# Tuning a minibinder against a Streptomycetaceae protein

The target surface under this binder mixes small hydrophobic patches, formed by valines and a tyrosine, with serines, glutamines and charged side chains. It belongs to a peptidoglycan binding-like domain-containing protein from Streptomycetaceae, and the 67-residue minibinder lays two helices across it.

Target sequence: MKATGKRAVRNTAMLGAVVAAVAGLTATPAQAQYSYWQACMQEVGSYHYLGWDLPNVTLGKGSGGVCVKELQSDLVQLGLVPSQDVANFVDGDFGDKTYDAVVAYQRKYSDAGGVDGLVGRNTWHGLIARTEFE

Starting binder: QLAEIAAVEAEIEALKSEKREIFRAARASGSFEDQDEAYKEVAEIVKEIEELEEELEELLEEAREQQ

The two are predicted to dock like this:
Amino acid sequence: MKATGKRAVRNTAMLGAVVAAVAGLTATPAQAQYSYWQACMQEVGSYHYLGWDLPNVTLGKGSGGVCVKELQSDLVQLGLVPSQDVANFVDGDFGDKTYDAVVAYQRKYSDAGGVDGLVGRNTWHGLIARTEFE
Amino acid sequence: QLAEIAAVEAEIEALKSEKREIFRAARASGSFEDQDEAYKEVAEIVKEIEELEEELEELLEEAREQQ
């Protein structure tokens, strides 16, 4: 199976110790090399929808972790976060500022399916479709 | 007046393109620390975009008030 879409080179046929030291790339978890997006889906699972793999989670105020970091990154990319907040916005903690930005997203983009401050299927799809480079 | 609007729009688009590239490079690095640091750089770009968007709004309003 393909764990991440990146070339995950964990090759047990290699002369492990020497190659690993030379590579410096890490036998460690390619997770240290993953985007928030990939790490989020690895943590919570994903499902396929309209050509996209979406995180299998609904986020709301009180949520935390790498999926919240991905959400926050998307909100910054879409210009929904005031400039004075941007440097510290992606902190992995779904608080009042993240809630306000999600609501702003949902008000701006009616295909989000409503304004409830929750990041479910429709909001995830819209965020990813608008931020995975178009 | 139209040239000024077009120039400001082009500068905004260039900054948005730079912002997108910073996000893309940070995602490709695979490092959470590198991604966290990218947002400090992006914060400066977003501030500049906001200033230019305010200027653009003023130019557009002036253009609408002129025949």

Every structure and binding effect described here is computed, not measured. Each mutant is built from, and compared with, the best design so far.

## E11D, D36Q and E48H

Are E11D, D36Q and E48H worth making?

Prediction: Probably, yes. A large gain in binding is expected.

Binder Asp36 forms a salt bridge with target Lys69 and a hydrogen bond with target Tyr36. Glutamine keeps that hydrogen bond and trades the bridge for a bond to the target's Val90 backbone. The binder also shifts, its Arg27 gaining hydrogen bonds to target Ser73 and Gln77. Positions 11 and 48 make no steady contact, though no mutation can be credited alone. All three carry forward.

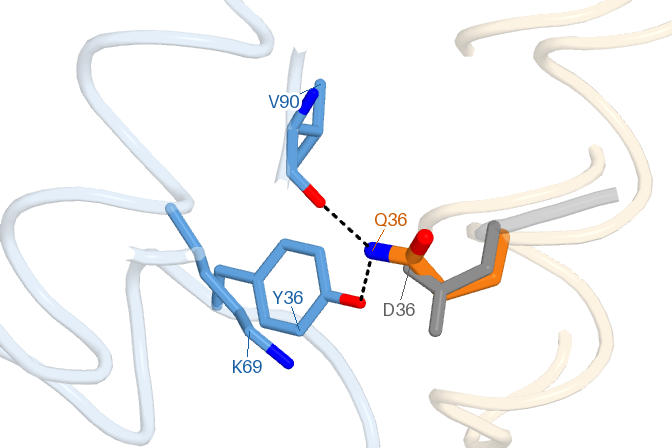
D36Q, with the old side chain gray, the new one orange, and target Tyr36, Lys69 and Val90 blue. Each close-up shows one of several predicted models, with close polar atoms joined by dashes; a bond that most other predictions lack is treated as absent in the text.

## F32Q, E41V and E50D

Suppose someone swaps in F32Q, E41V and E50D. Is that an upgrade?

Prediction: No, a steep downgrade in modelled binding.

Binder Phe32 normally rests against target Ser35 and Tyr36, while binder Glu50 hydrogen-bonds to target Ser83. Position 41 has no steady partner. The mutant cannot be placed reliably, perhaps because one or both attachments are disturbed.

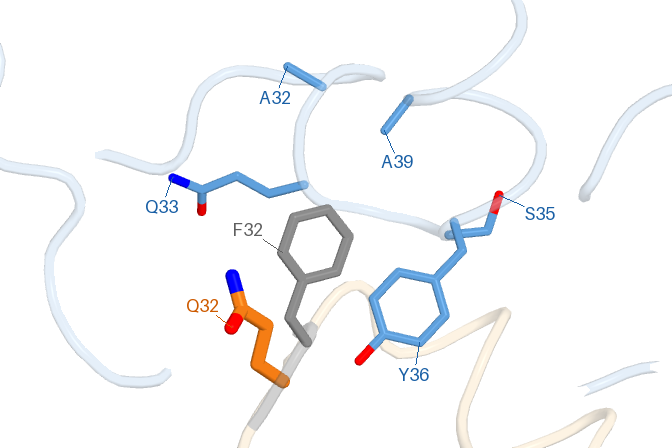
F32Q laid onto the earlier pose, near target Ser35, Tyr36 and Ala39.

## F23V, A28I and E50Y

Do F23V, A28I and E50Y make the binder stick better?

Prediction: No, computed binding is far worse.

No dependable pose emerges. Valine may be too short to replace binder Phe23 against target Val76 and Gln77, and tyrosine may not reproduce binder Glu50's bonds to target Ser83. Binder Ala28 has no steady contact to lose.

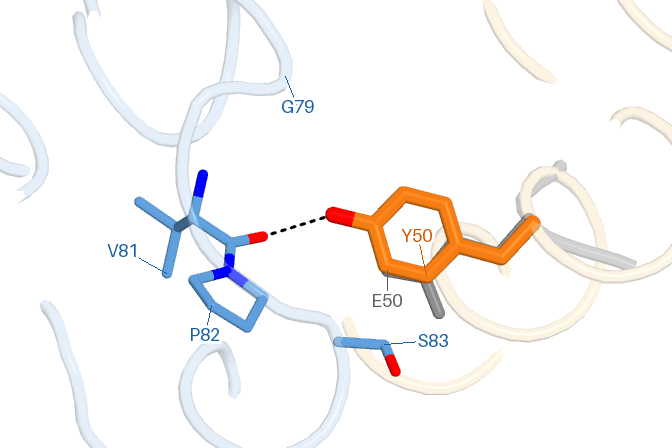
E50Y beside target Val81, Pro82 and Ser83.

## E41V

Is E41V alone better, worse or the same?

Prediction: Better, with stronger binding expected.

Where binder Glu41 has no lasting partner, valine grazes target Val18. The pose shifts, and binder Gln35 meets target Ser35. A nonpolar side chain plausibly suits this hydrophobic target helix better than a charge does. E41V is kept.

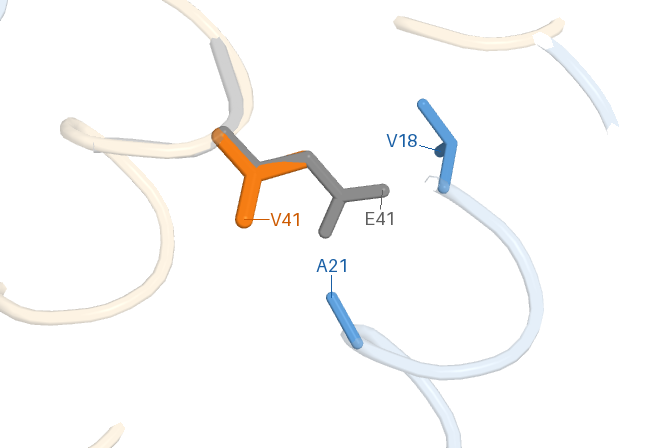
E41V near target Val18 and Ala21, with the old binder laid onto the new pose.

## Q1R, D34A and Y39F

Do Q1R, D34A and Y39F enhance binding?

Prediction: No, they sharply reduce predicted binding.

The binder's ring at 39 still meets target Tyr36, Ser73 and Val90, but without its hydroxyl it cannot hydrogen-bond to Ser73. Binder Ala34 retains little contact with target Leu25, position 1 loses a faint contact, and the pose moves. The missing bond is a plausible cause, but is not tested alone.

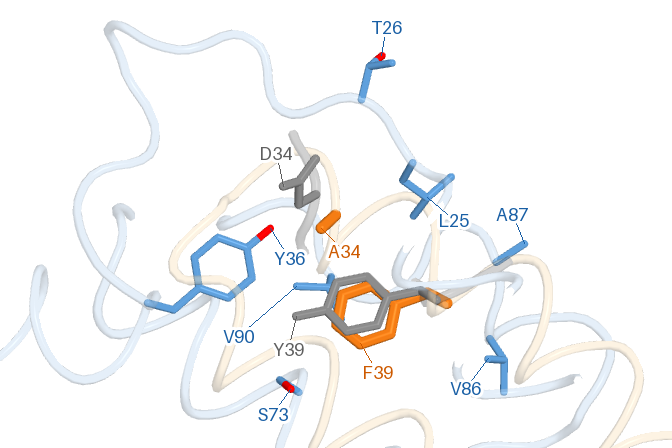
Y39F and D34A with target Leu25, Tyr36, Ser73 and Val90.

## E18Q, D34L and E37Q

What would you expect from E18Q, D34L and E37Q?

Prediction: Expect stronger binding, probably.

Binder Glu18 only brushes target Val19, whereas glutamine settles against target Leu15 and Val19. Binder Leu34 keeps aspartate's contact with target Leu25, which position 37 still skims. Removing negative charges beside hydrophobic residues probably makes them easier to bury. All three carry forward.

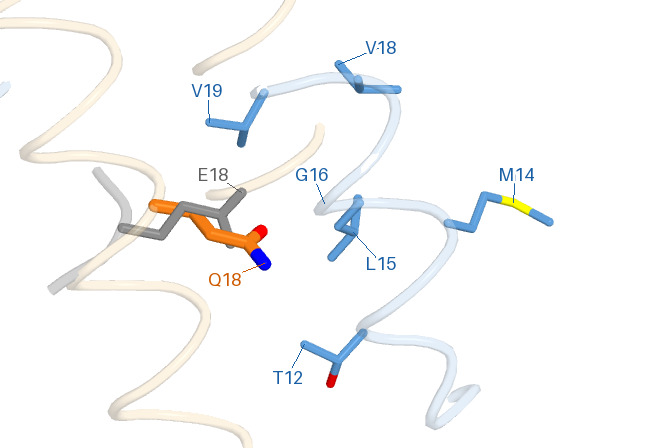
E18Q alongside target Leu15, Val18 and Val19.

## F23M, E33Q and V46Y

Is it worth introducing F23M, E33Q and V46Y?

Prediction: Probably not; binding is predicted to fall.

Binder Val46 contacts target Ser83 and Val86, and tyrosine adds hydrogen bonds to the target backbone at Val76, Gln77 and Gly79. However, binder Met23 loses phenylalanine's contact with target Val76, and binder Tyr39 leaves target Tyr36. Those losses may outweigh the new bonds. Position 33 stays unengaged.

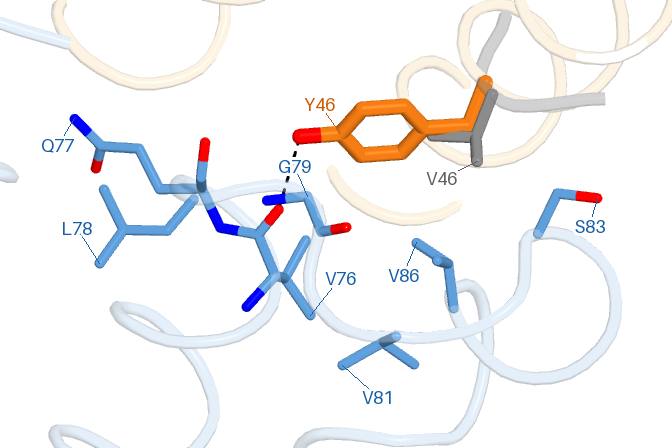
V46Y with target Val76, Gln77 and Gly79.

## F23M, A38V and V46Y

Would F23M, A38V and V46Y be an upgrade?

Prediction: No, a downgrade in computed binding.

Binder Tyr46 makes the same backbone bonds but loses target Val86, and binder Tyr39 again leaves target Tyr36. Position 38 has no steady contact. This time binder Met23 reaches both target Val76 and Gln77, so a missing contact there cannot explain both results.

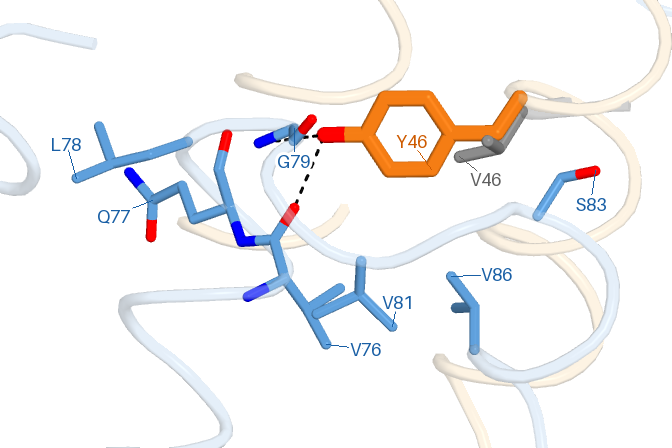
V46Y among target Val76, Gly79, Ser83 and Val86.

## F32Q, E44P and E50D

Does the binder hold on better with F32Q, E44P and E50D?

Prediction: No, modelled binding becomes much worse.

The binder finds no reliable placement once its partners for target Tyr36 and Ser83 are replaced. Binder Glu44 has no steady contact, but proline lacks a backbone amide hydrogen and may disrupt the second helix.

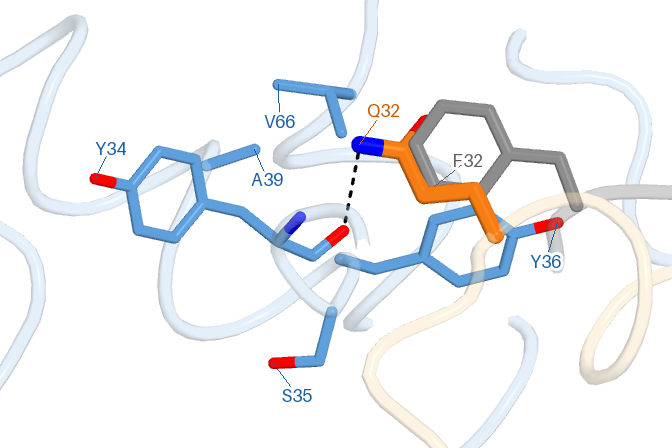
F32Q near target Tyr34, Ser35 and Tyr36.

## F32Q, E33Q and E50D

How does the F32Q, E33Q and E50D mutant compare with the best design so far?

Prediction: Far worse for expected binding.

The pose is uncertain even without proline. Binder Glu33 has no steady partner, so suspicion falls on losing the ring at 32, shortening the acid at 50, or both.

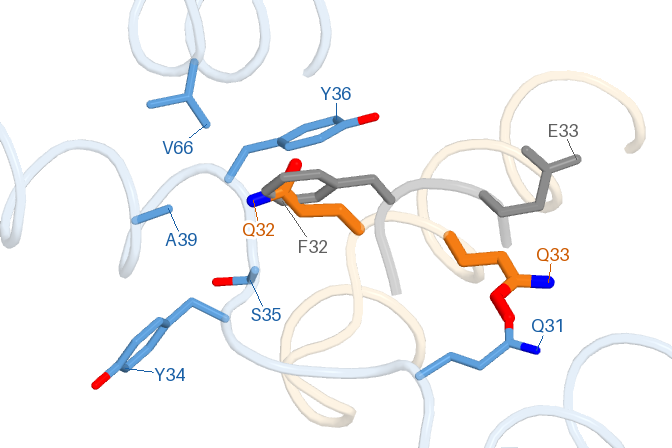
F32Q and E33Q with target Gln31, Ser35 and Tyr36.

## A14V, I22L and L34V

Do A14V, I22L and L34V strengthen binding?

Prediction: No, predicted binding is essentially unaltered.

Binder Leu22 meets target Val22 more fully than isoleucine does, binder Val34 still reaches target Leu25, and position 14 remains unengaged. These swaps preserve hydrophobic character, and gains and losses elsewhere may cancel. None is kept.

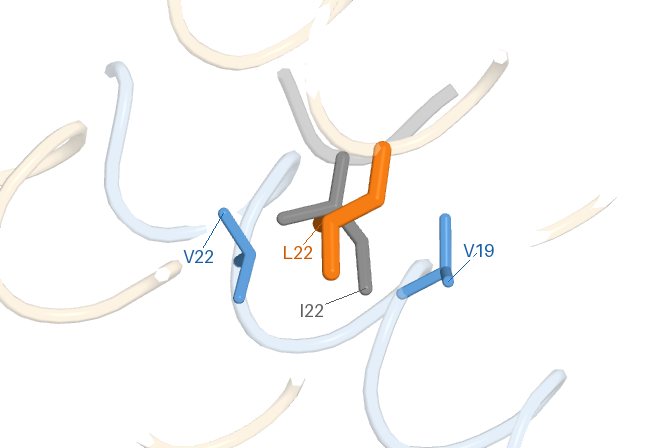
I22L beside target Val19 and Val22.

## L15V, F23L and L34F

What should happen with L15V, F23L and L34F?

Prediction: Much weaker binding is expected.

Shortening binder Leu15 removes its contact with the target's own Leu15. Binder Leu23 keeps target Gln77 but loses Val76, while binder Phe34 stays against target Leu25. Thinner packing along the binder's first helix is a reasonable explanation.

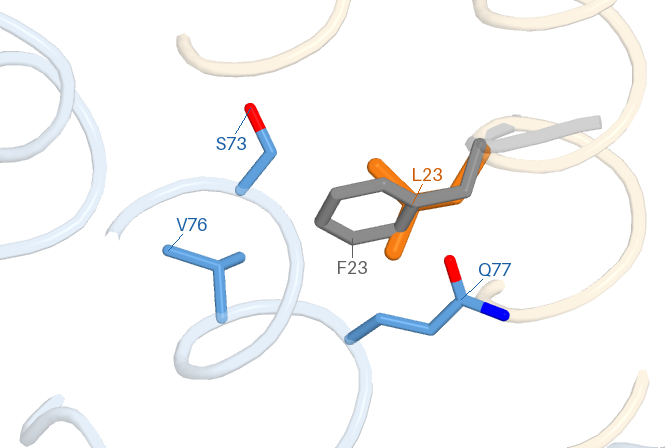
F23L with target Ser73, Val76 and Gln77.

## S31W, L34W and E51W

Are S31W, L34W and E51W worth a try?

Prediction: Probably not; a large drop in binding is predicted.

Each tryptophan finds new target surface: Gln31 from binder position 31, Val22 and Thr26 from 34, and Ala8 from 51. Meanwhile, binder Arg27 exchanges its bonds to target Ser73 and Gln77 for Glu70 and Thr131. The added bulk may disturb the existing fit.

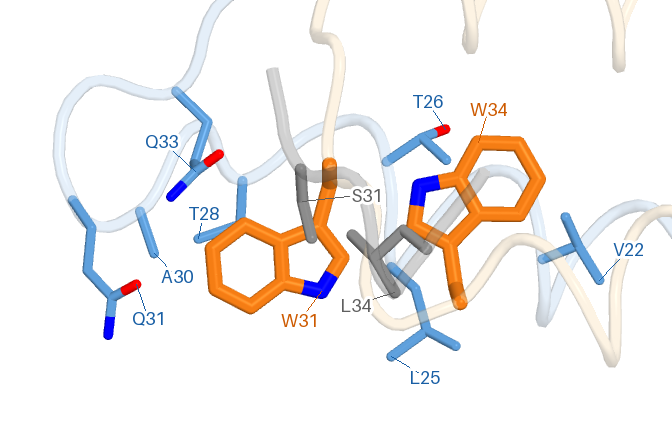
L34W and S31W near target Val22, Leu25, Thr26 and Gln31.

## F23M, F32M and Q35E

Suppose F23M, F32M and Q35E go in. Is that a step up?

Prediction: No, a big step down in computed binding.

Binder Met32 gives up the ring's contacts with target Ser35 and Tyr36 and merely grazes Lys69. Binder Glu35 gains a hydrogen bond to target Tyr36, but binder Gln36 loses its own, and binder Tyr39 loses its bond to target Ser73. Binder Met23 keeps the old partners, so the damage may center on the patch around target Tyr36.

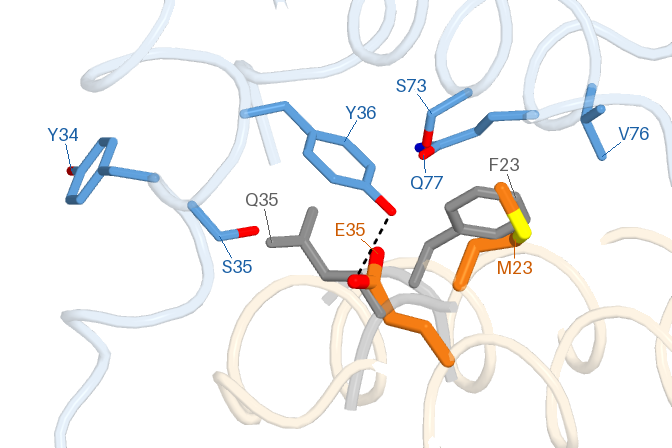
F23M and Q35E with target Tyr36, Ser73, Val76 and Gln77.

## F32Q

Does F32Q by itself improve the binder's grip?

Prediction: No, it makes modelled binding far worse.

Replacing the ring against target Ser35 and Tyr36 with a flexible, polar amide leaves no trustworthy pose. This alone could account for the earlier F32Q results, leaving the effect of E50D unknown.

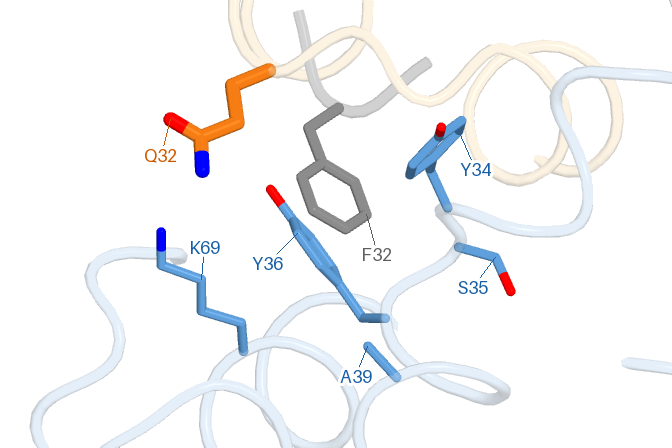
F32Q beside target Ser35, Tyr36 and Lys69.

## V46Y

Is V46Y alone better, worse or the same?

Prediction: About the same in expected binding.

Tyrosine again bonds to the target backbone at Val76, Gln77 and Gly79. Binder Val42 and Glu50 lose packing against target Val86 and Ser83, respectively, perhaps offsetting that gain. This points toward F23M in the earlier V46Y mutants, although F23M is never tested alone. Valine stays.

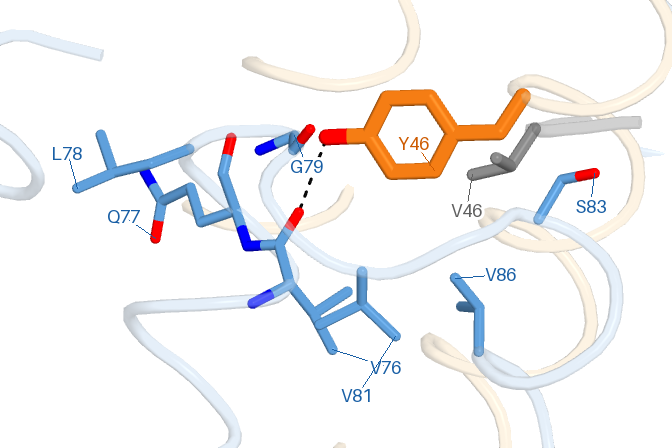
V46Y near target Val76, Gln77, Gly79 and Ser83.

## What this target wants from a binder

The best design overall carries E11D, E18Q, D34L, D36Q, E37Q, E41V and E48H. Its interface is confidently modelled, and it is predicted to bind far better than the start.

Final binder: QLAEIAAVEADIEALKSQKREIFRAARASGSFELQQQAYKVVAEIVKHIEELEEELEELLEEAREQQ

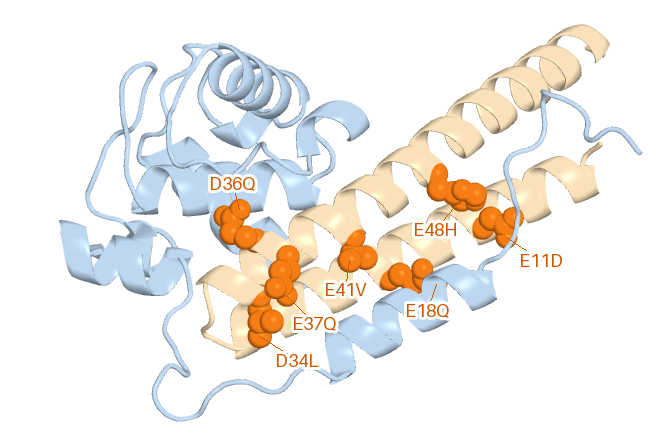
The final complex, with the target pale blue, the binder pale orange and changed side chains as orange spheres.

The predictions favor an aromatic core on the binder. Phe32, against target Ser35 and Tyr36, has the clearest support. Combined mutants also argue for keeping binder Phe23 against target Val76 and Gln77, and binder Tyr39 with its hydroxyl on target Ser73.

Around that core, the favored design uses polar side chains: Arg27 for target Ser73, Asp74 and Gln77, Gln36 for target Tyr36 and Val90, and Glu50 for target Ser83. Facing the target's hydrophobic stretch from Leu15 to Leu25, the predictions prefer uncharged binder residues to acids, with Val41 supported alone and Gln18, Leu34 and Gln37 as a group.

They discourage replacing the core aromatics or adding several bulky rings at once. Extra contacts bring no predicted benefit in the tryptophan and V46Y mutants, where existing ones are lost in exchange.